# Designing a minibinder against an integron gene cassette protein

The target is a bacterial integron gene cassette protein, and the sequence used here may be a single domain of it.

Target sequence: MRLKSFSILFLALALALGFYHPAYARKKLVRSHAAPSAPYGAWVKPKLRADRHALLLMLGGMQYADSVAYTLTYNAGPVAQGIQSSHNPEDGNTQKELVFGTCSGNDCVYHGNLNDMKLEVAITLKSGKTVIWRYVINP

The site centres on the target's last β-strand, together with neighbouring strands and loops. The binder is an 86-residue miniprotein.

Starting binder sequence: SDELWELIERLAQANADEARELLAEFAEERGLDVEFEKDYGEDENEWSINVTLTRDGEEVYFFQLEWDEDEPDRPQGVAARYPEDN

Folding the sequences together gives this model.
Amino acid sequence: MRLKSFSILFLALALALGFYHPAYARKKLVRSHAAPSAPYGAWVKPKLRADRHALLLMLGGMQYADSVAYTLTYNAGPVAQGIQSSHNPEDGNTQKELVFGTCSGNDCVYHGNLNDMKLEVAITLKSGKTVIWRYVINP
Amino acid sequence: SDELWELIERLAQANADEARELLAEFAEERGLDVEFEKDYGEDENEWSINVTLTRDGEEVYFFQLEWDEDEPDRPQGVAARYPEDN
């Protein structure tokens, strides 16, 4: 049974057990309406890698895009760091891995004392409109 | 612009109540309608506030602020999405 099915079960169970689980029910909110996940067709989703040493940048809806450019900046202690690159939408949807550090094959040296992390992604759509995503990320 | 980065940076240091106030004020100053929606992420320990600022029913700005339940005093990340007018 999927987690969303548990929400329906919990509602029925909560009515039966109303005295036992009010705090548990408060941790799980049902979405009141879906925010448009991709009102422009193309979409961007950054997520810290589980070890927090890289940013995973998911790019979707590339069939609607003509160009994608992204810039990640942060400080490693007092030292400014940056990654600036692009993605060719004709290569399709993708996940970019932006390592906070340098790697030689599987051997990586990661930056520490990360602060002031900002990401900007600019997508020019086939419609001619450019949409900007800006993120502050607390690593 | 610099004004938007300043807002996003301020939101990145805000709790949920402060973020709602900042965004409501930002919307009012620009004559925009504001809608707030709380949502859960992929992990139940993560949640977000989605904020849509509209003019005549059309999106002008979208903000997403993400929190970890263990660190509610400031978001883990703040996003803004908007069409470039230049």

Every structure and binding outcome described here comes from computation, and none from experiment.

In the starting model, the binder's fourth strand and the loop after it pair with the target backbone from Thr130 to Asn138. On the binder's first helix, Trp5, Ile8 and Ala12 cover target Val136, while Glu9 forms a salt bridge with target Lys118. Binder Arg81 rests against target Pro39, Tyr40 and Trp133. Each round mutates the running best, initially the starting design.

## Round 1: E84K

Binder Glu84, just past the fourth strand, lies against target Thr130 and shares a backbone hydrogen bond with it. Predicted binding is essentially unchanged, and the mutation is not kept. Lys84 retains both contacts, although the pose shifts and some contacts with target Asn138 disappear. Backbone bonding probably makes the charge here unimportant.

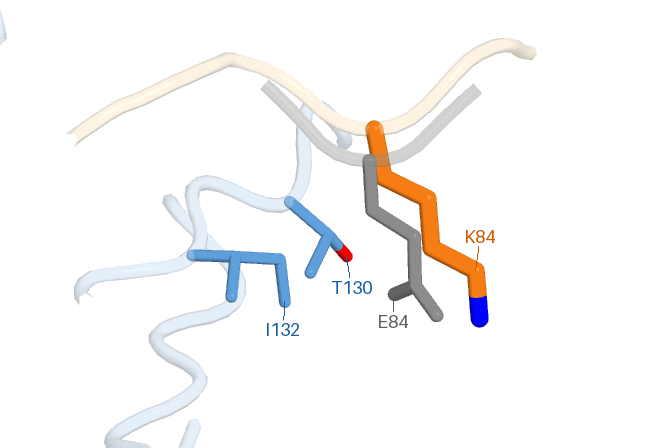
E84K near target Thr130 and Ile132, with the old binder overlaid on the new pose, the old side chain gray, the new one orange and target residues blue. Only one of the repeated predictions is pictured each time, with dashes for its possible hydrogen bonds; the description keeps to bonds found in a majority of the models.

## Round 2: D68H

Asp68, on the binder's third strand, has no stable contact with the target. Histidine is predicted to be harmless but is not adopted. It makes no lasting contact either, which may explain the indifference, though binder Pro75 loses its backbone hydrogen bond to target Asn138.

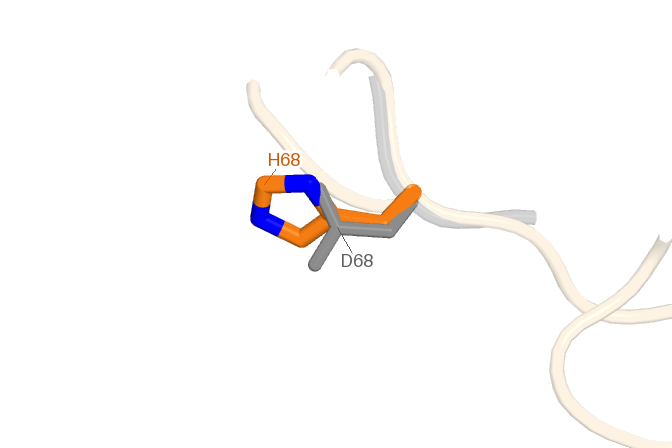
D68H, with the old binder overlaid on the new pose and no target residue near enough to draw.

## Round 3: Y40F

The binder's own Tyr40, on its first strand, leans on target Leu29. Removing its hydroxyl is predicted to be tolerated, and the starting design stays. Phe40 no longer holds Leu29, and binder Arg74 lets go of target Asn138, suggesting that these contacts contribute little.

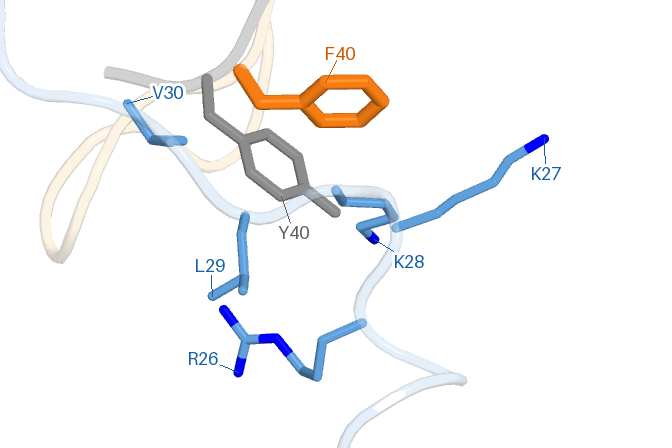
Binder Y40F beside target residues Arg26 to Val30.

## Round 4: A12F

Ala12, on the binder's first helix, touches only target Val136. Predicted binding is improved, and this variant becomes the running best. Phe12 spreads across target Val136, Ile137 and Asn138. As the pose shifts, binder Gln76 gains a hydrogen bond to Asn138, while binder Arg74 and Pro75 give up contacts there. The ring probably buries strand surface that a methyl group cannot reach.

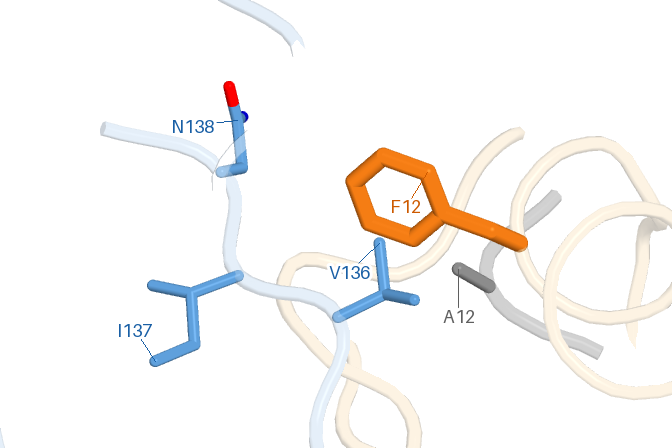
A12F with target Val136, Ile137 and Asn138.

## Round 5: P83N

Pro83 ends the binder's fourth strand and now sits against target Tyr40 and Lys129. The variant underperforms in silico and is dropped. Asn83 keeps only the Lys129 contact. A short polar amide may fit this strand end poorly, though the lost contact need not be the cause.

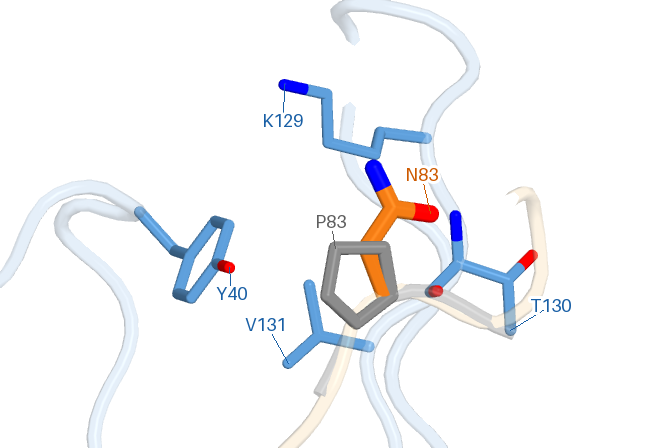
P83N with target Tyr40, Lys129, Thr130 and Val131.

## Round 6: F36Y

Binder Phe36, on the first strand, makes no persistent target contact. With tyrosine, predicted binding is much weaker, so phenylalanine stays. The pose shifts, but Tyr36 does not engage the target either, and the contacts offer no explanation. The added hydroxyl might disturb the binder's own packing.

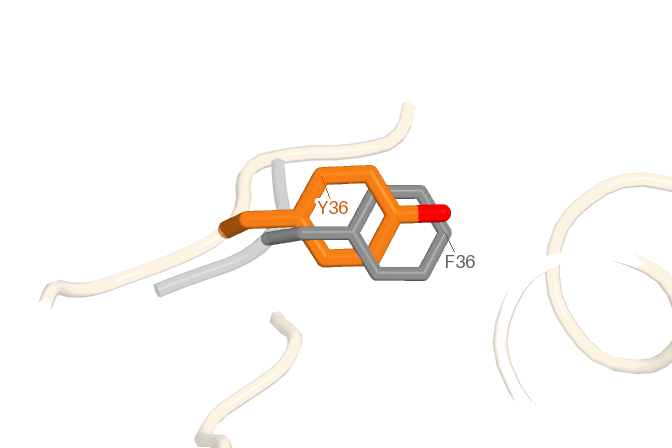
F36Y, with the old binder overlaid on the new pose and no target residue within drawing range.

## Round 7: R81M

Arg81, on the binder's fourth strand, lies against target Pro39, Tyr40 and Trp133 and hydrogen-bonds to the backbone of target Ser37. The mutation is predicted to be highly damaging and is discarded. Met81 keeps the packing and adds target Val131, but lacks the Ser37 bond. The pose shifts, and binder Glu59 and Pro83 lose their contacts with target Tyr40. This aromatic patch seems to need arginine's charged, hydrogen-bonding tip as well as its long stem.

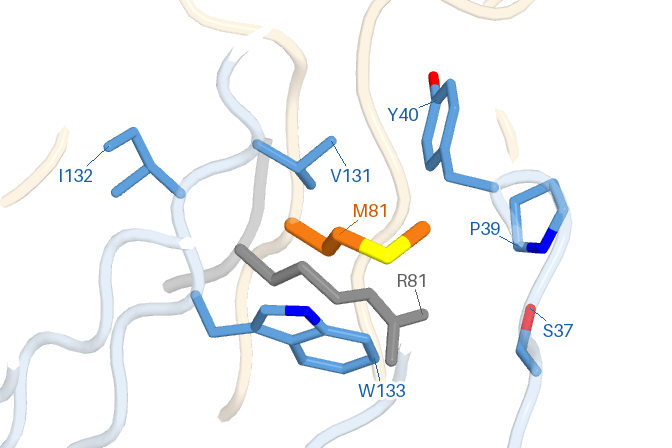
R81M among target Ser37, Pro39, Tyr40, Val131 and Trp133.

## Round 8: E59Q/Y82F

Binder Glu59, on the third strand, hydrogen-bonds to target Tyr40. Binder Tyr82, on the fourth, pairs with the backbone of target Ile132, rests on Ile132 and Arg134, and hydrogen-bonds to the latter. Predicted binding is sharply reduced, and neither mutation is kept. The variant cannot be placed reliably, so its contacts are unknown. Losing the charge, the hydroxyl or both may weaken polar anchoring.

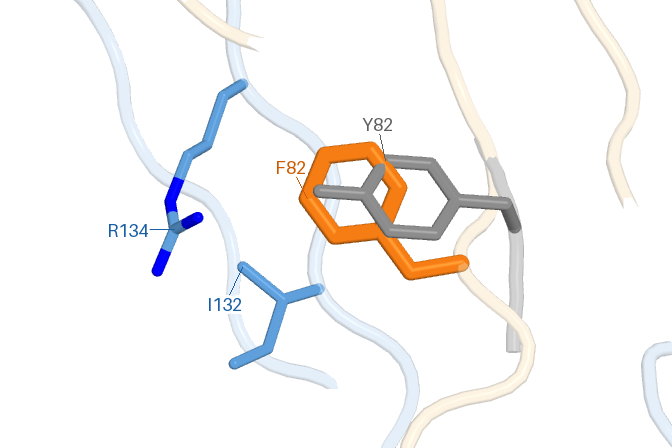
Y82F with target Ile132 and Arg134.

## Round 9: D39Y

Asp39, on the binder's first strand, touches target Arg31 in the starting design but has no stable partner in the running best. Tyrosine is predicted to be very harmful and is rejected. No dependable pose emerges to explain why. A small acid may suit the neighbourhood of Arg31 better than a bulky ring.

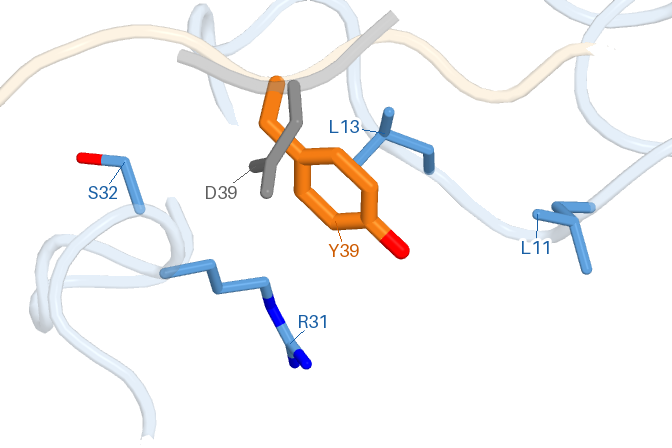
D39Y overlaid on the earlier pose, near target Leu11, Leu13, Arg31 and Ser32.

## Round 10: E37Y/E71D

Binder Glu37, on the first strand, has no regular target contact, and Glu71, in a binder loop, only grazes target Asn138. Predicted binding is about the same, so the running best stands. Tyr37 reaches target Val30, while Asp71 holds no contact. Both positions appear peripheral.

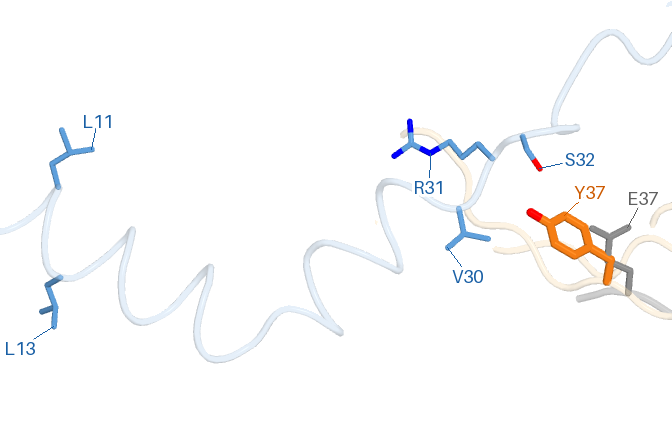
E37Y near target Leu11, Leu13, Val30, Arg31 and Ser32.

## Round 11: I8M/A80L

Ile8, on the binder's first helix, contacts target Arg134 and Val136, and Ala80, on its fourth strand, pairs with the Arg134 backbone. The double mutant outperforms the running best in silico and replaces it. In a shifted pose, Met8 adds target Tyr135, while Leu80 keeps the backbone bond. Methionine's flexible reach is a plausible cause, but this round cannot separate the two mutations.

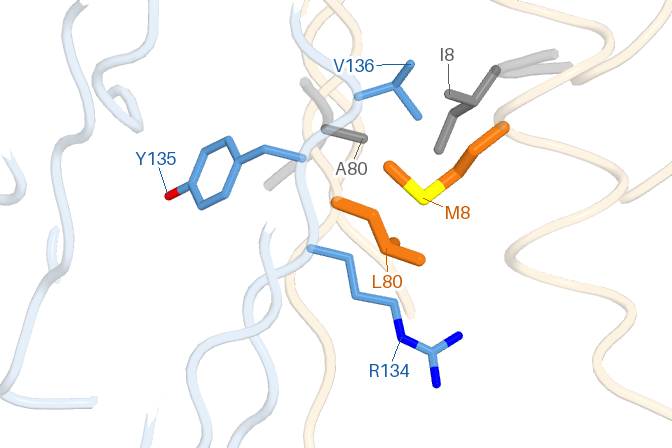
I8M/A80L with target Arg134, Tyr135 and Val136.

## Round 12: W5Y/R81N

Trp5, on the binder's first helix, covers target Lys118, Arg134, Tyr135 and Val136. Binder Arg81 still engages target Ser37, Pro39, Tyr40 and Trp133. Predicted binding is far weaker, and both mutations are dropped. No trustworthy pose is available. Shrinking two broadly contacting side chains probably removes important packing. Round 7 makes Arg81 a suspect, but the share due to Trp5 is unknown.

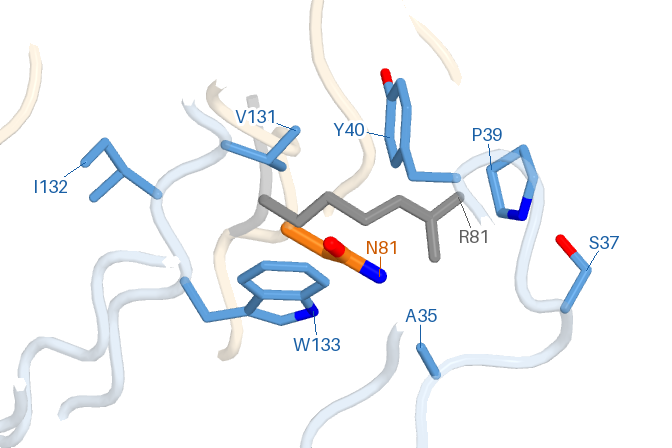
R81N overlaid on the earlier pose, near target Ser37, Pro39, Tyr40 and Trp133.

## Round 13: L4A/Q64S

Binder Leu4, on the first helix, brushes target Arg134, and binder Gln64, on the third strand, skims target Ser32, His33, Ala34 and Pro36. Predicted binding is reduced, and the pair is not kept. Neither smaller residue maintains a target contact. The pose shifts, bringing binder Glu59 against target Tyr40 and taking binder Trp5 off target Tyr135. One or both original side chains may help seat the binder.

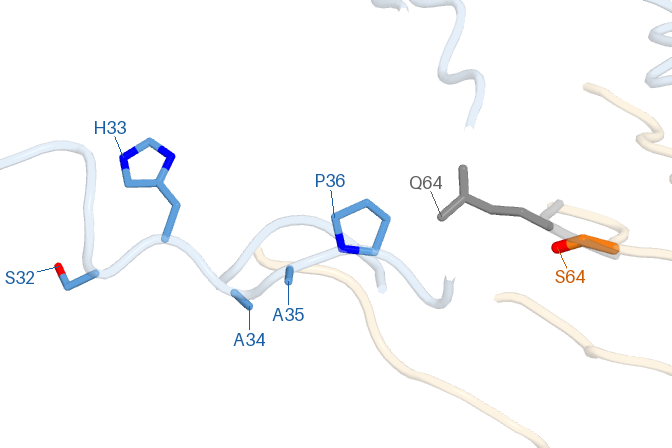
Q64S beside target residues Ser32 to Pro36.

## Round 14: F12L/P83R

In the running best, binder Phe12 contacts target Val136 and Asn138, and binder Pro83 contacts target Lys129. The pair is predicted to be tolerated but is not adopted. Leu12 keeps the same partners, while Arg83 trades Lys129 for packing and a hydrogen bond with target Tyr40. The pose shifts, and binder Arg81 loses that tyrosine. Leucine seems large enough for its position, and the changes around Tyr40 may cancel.

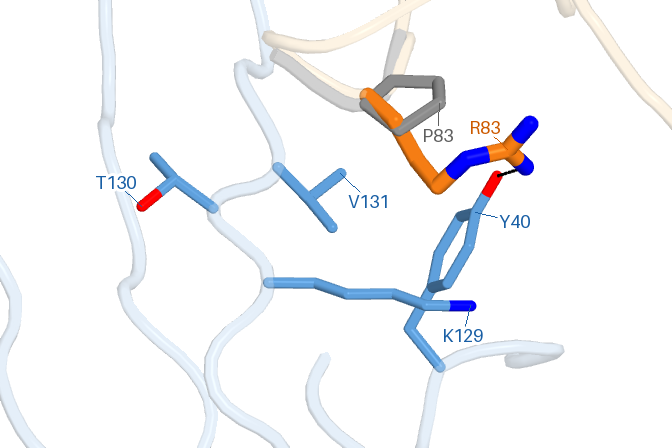
P83R with target Tyr40, Lys129, Thr130 and Val131.

## Round 15: G77M

Gly77, on the binder's fourth strand, makes only glancing contact with target Val136. Methionine is predicted to be advantageous and joins the running best. Met77 lies against target Tyr135 and Ile137. Binder Asp39 also gains packing with target Arg31, as does binder Gln76 with target Asn138. Alternate residues point to the same face of a strand, so methionine probably covers a shared hydrophobic patch. Replacing glycine may also steady the binder's strand.

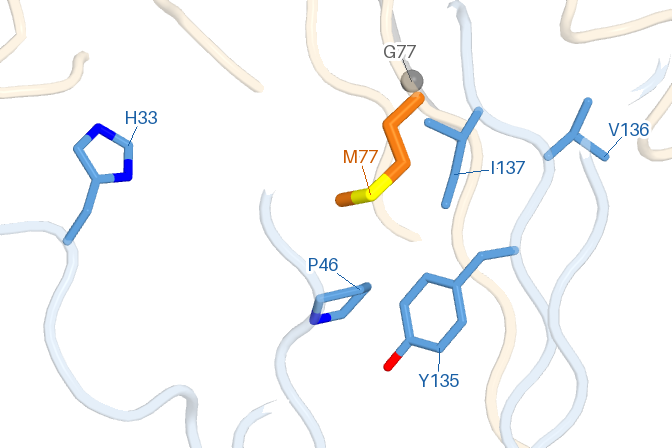
G77M with target His33, Pro46, Tyr135, Val136 and Ile137.

## Round 16: L80A

Binder Leu80 pairs with the backbone of target Arg134, and this mutation restores the starting alanine. Predicted binding is effectively unchanged, so Leu80 stays. Ala80 makes the same bond, though binder Asp39 loses its packing with target Arg31. Leucine appears dispensable, pointing to Met8 as the likelier source of the gain in round 11.

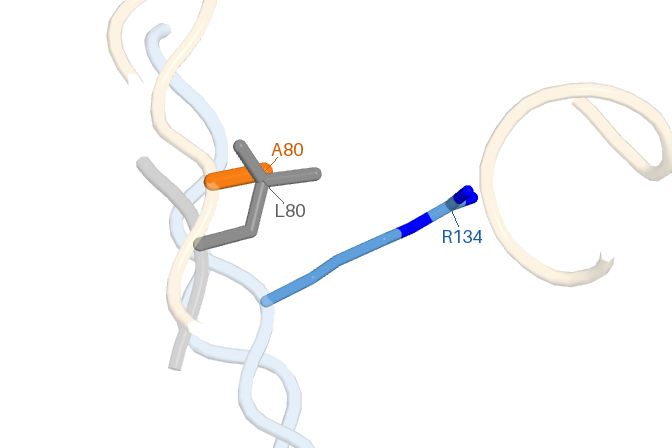
L80A beside target Arg134.

## Round 17: E42P/P83I

Glu42, in a binder loop, has no lasting target contact, while binder Pro83 touches target Tyr40 and Lys129. Together the mutations are predicted to be harmless, and the running best stands. Pro42 just reaches target Lys27, and Ile83 keeps proline's partners and adds target Val131. Extra packing at this strand end apparently brings little.

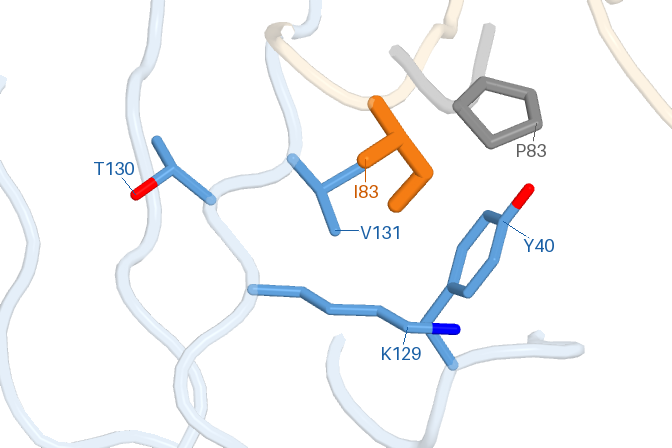
P83I with target Tyr40, Lys129, Thr130 and Val131.

## Round 18: P83E/E84A

Binder Pro83 sits against target Tyr40 and Lys129, and binder Glu84 pairs with target Thr130. Predicted binding is roughly unchanged, and neither mutation is kept. Glu83 retains only Lys129, and binder Glu59 and Arg81 also lose contacts with target Tyr40. Ala84 keeps Thr130 and adds target Ile132. That packing, or an acid near Lys129, may offset the losses.

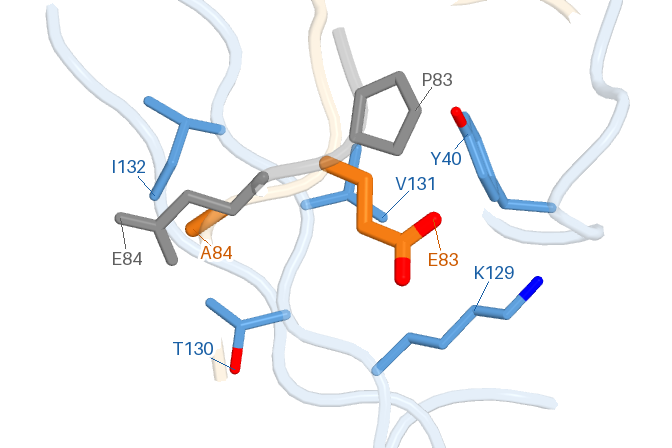
P83E/E84A with target Tyr40 and Lys129 to Ile132.

## The final design

The overall best comes from round 15 and carries I8M/A12F/G77M/A80L. Its predicted binding is much stronger than the starting design's, and its interface is modelled with confidence.

Final binder sequence: SDELWELMERLFQANADEARELLAEFAEERGLDVEFEKDYGEDENEWSINVTLTRDGEEVYFFQLEWDEDEPDRPQMVALRYPEDN

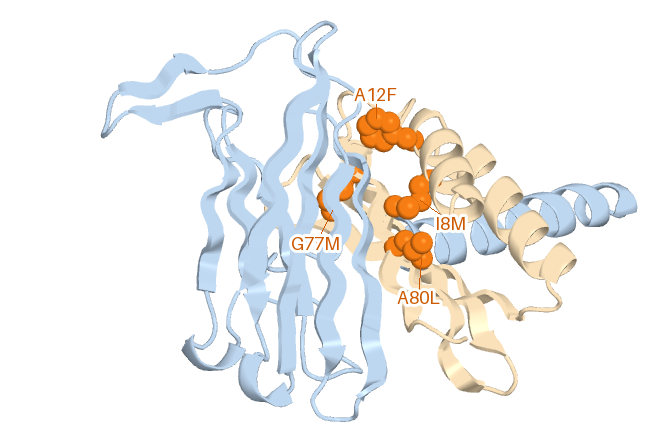
The final complex, with the target pale blue, the binder pale orange and the side chains that differ from the start as orange spheres.

## What this target wants from a binder

The predictions favor a binder strand paired along target Thr130 to Asn138, through the backbones of binder positions 76, 78, 80, 82 and 84. Side-chain identity seems to matter little at 80 and 84.

The predicted gains come with larger hydrophobic side chains around target Tyr135, Val136 and Ile137: phenylalanine at binder position 12 (leucine may also serve), methionine at 77 and probably methionine at 8. Binder Trp5 extends this cover, beside the salt bridge from binder Glu9 to target Lys118.

Against target Pro39, Tyr40 and Trp133, the models favor arginine at binder position 81, where methionine is a poor substitute. Binder Trp5, Glu59 and Tyr82 are prudent to keep, as are Leu4 and Gln64, although each is tested only alongside another mutation. Binder position 83 accepts proline and, in double mutants, arginine, isoleucine or glutamate.

The predictions argue against asparagine at binder position 83 and tyrosine at 36 or 39. The last two show that a residue with no stable target contact is not necessarily free to change.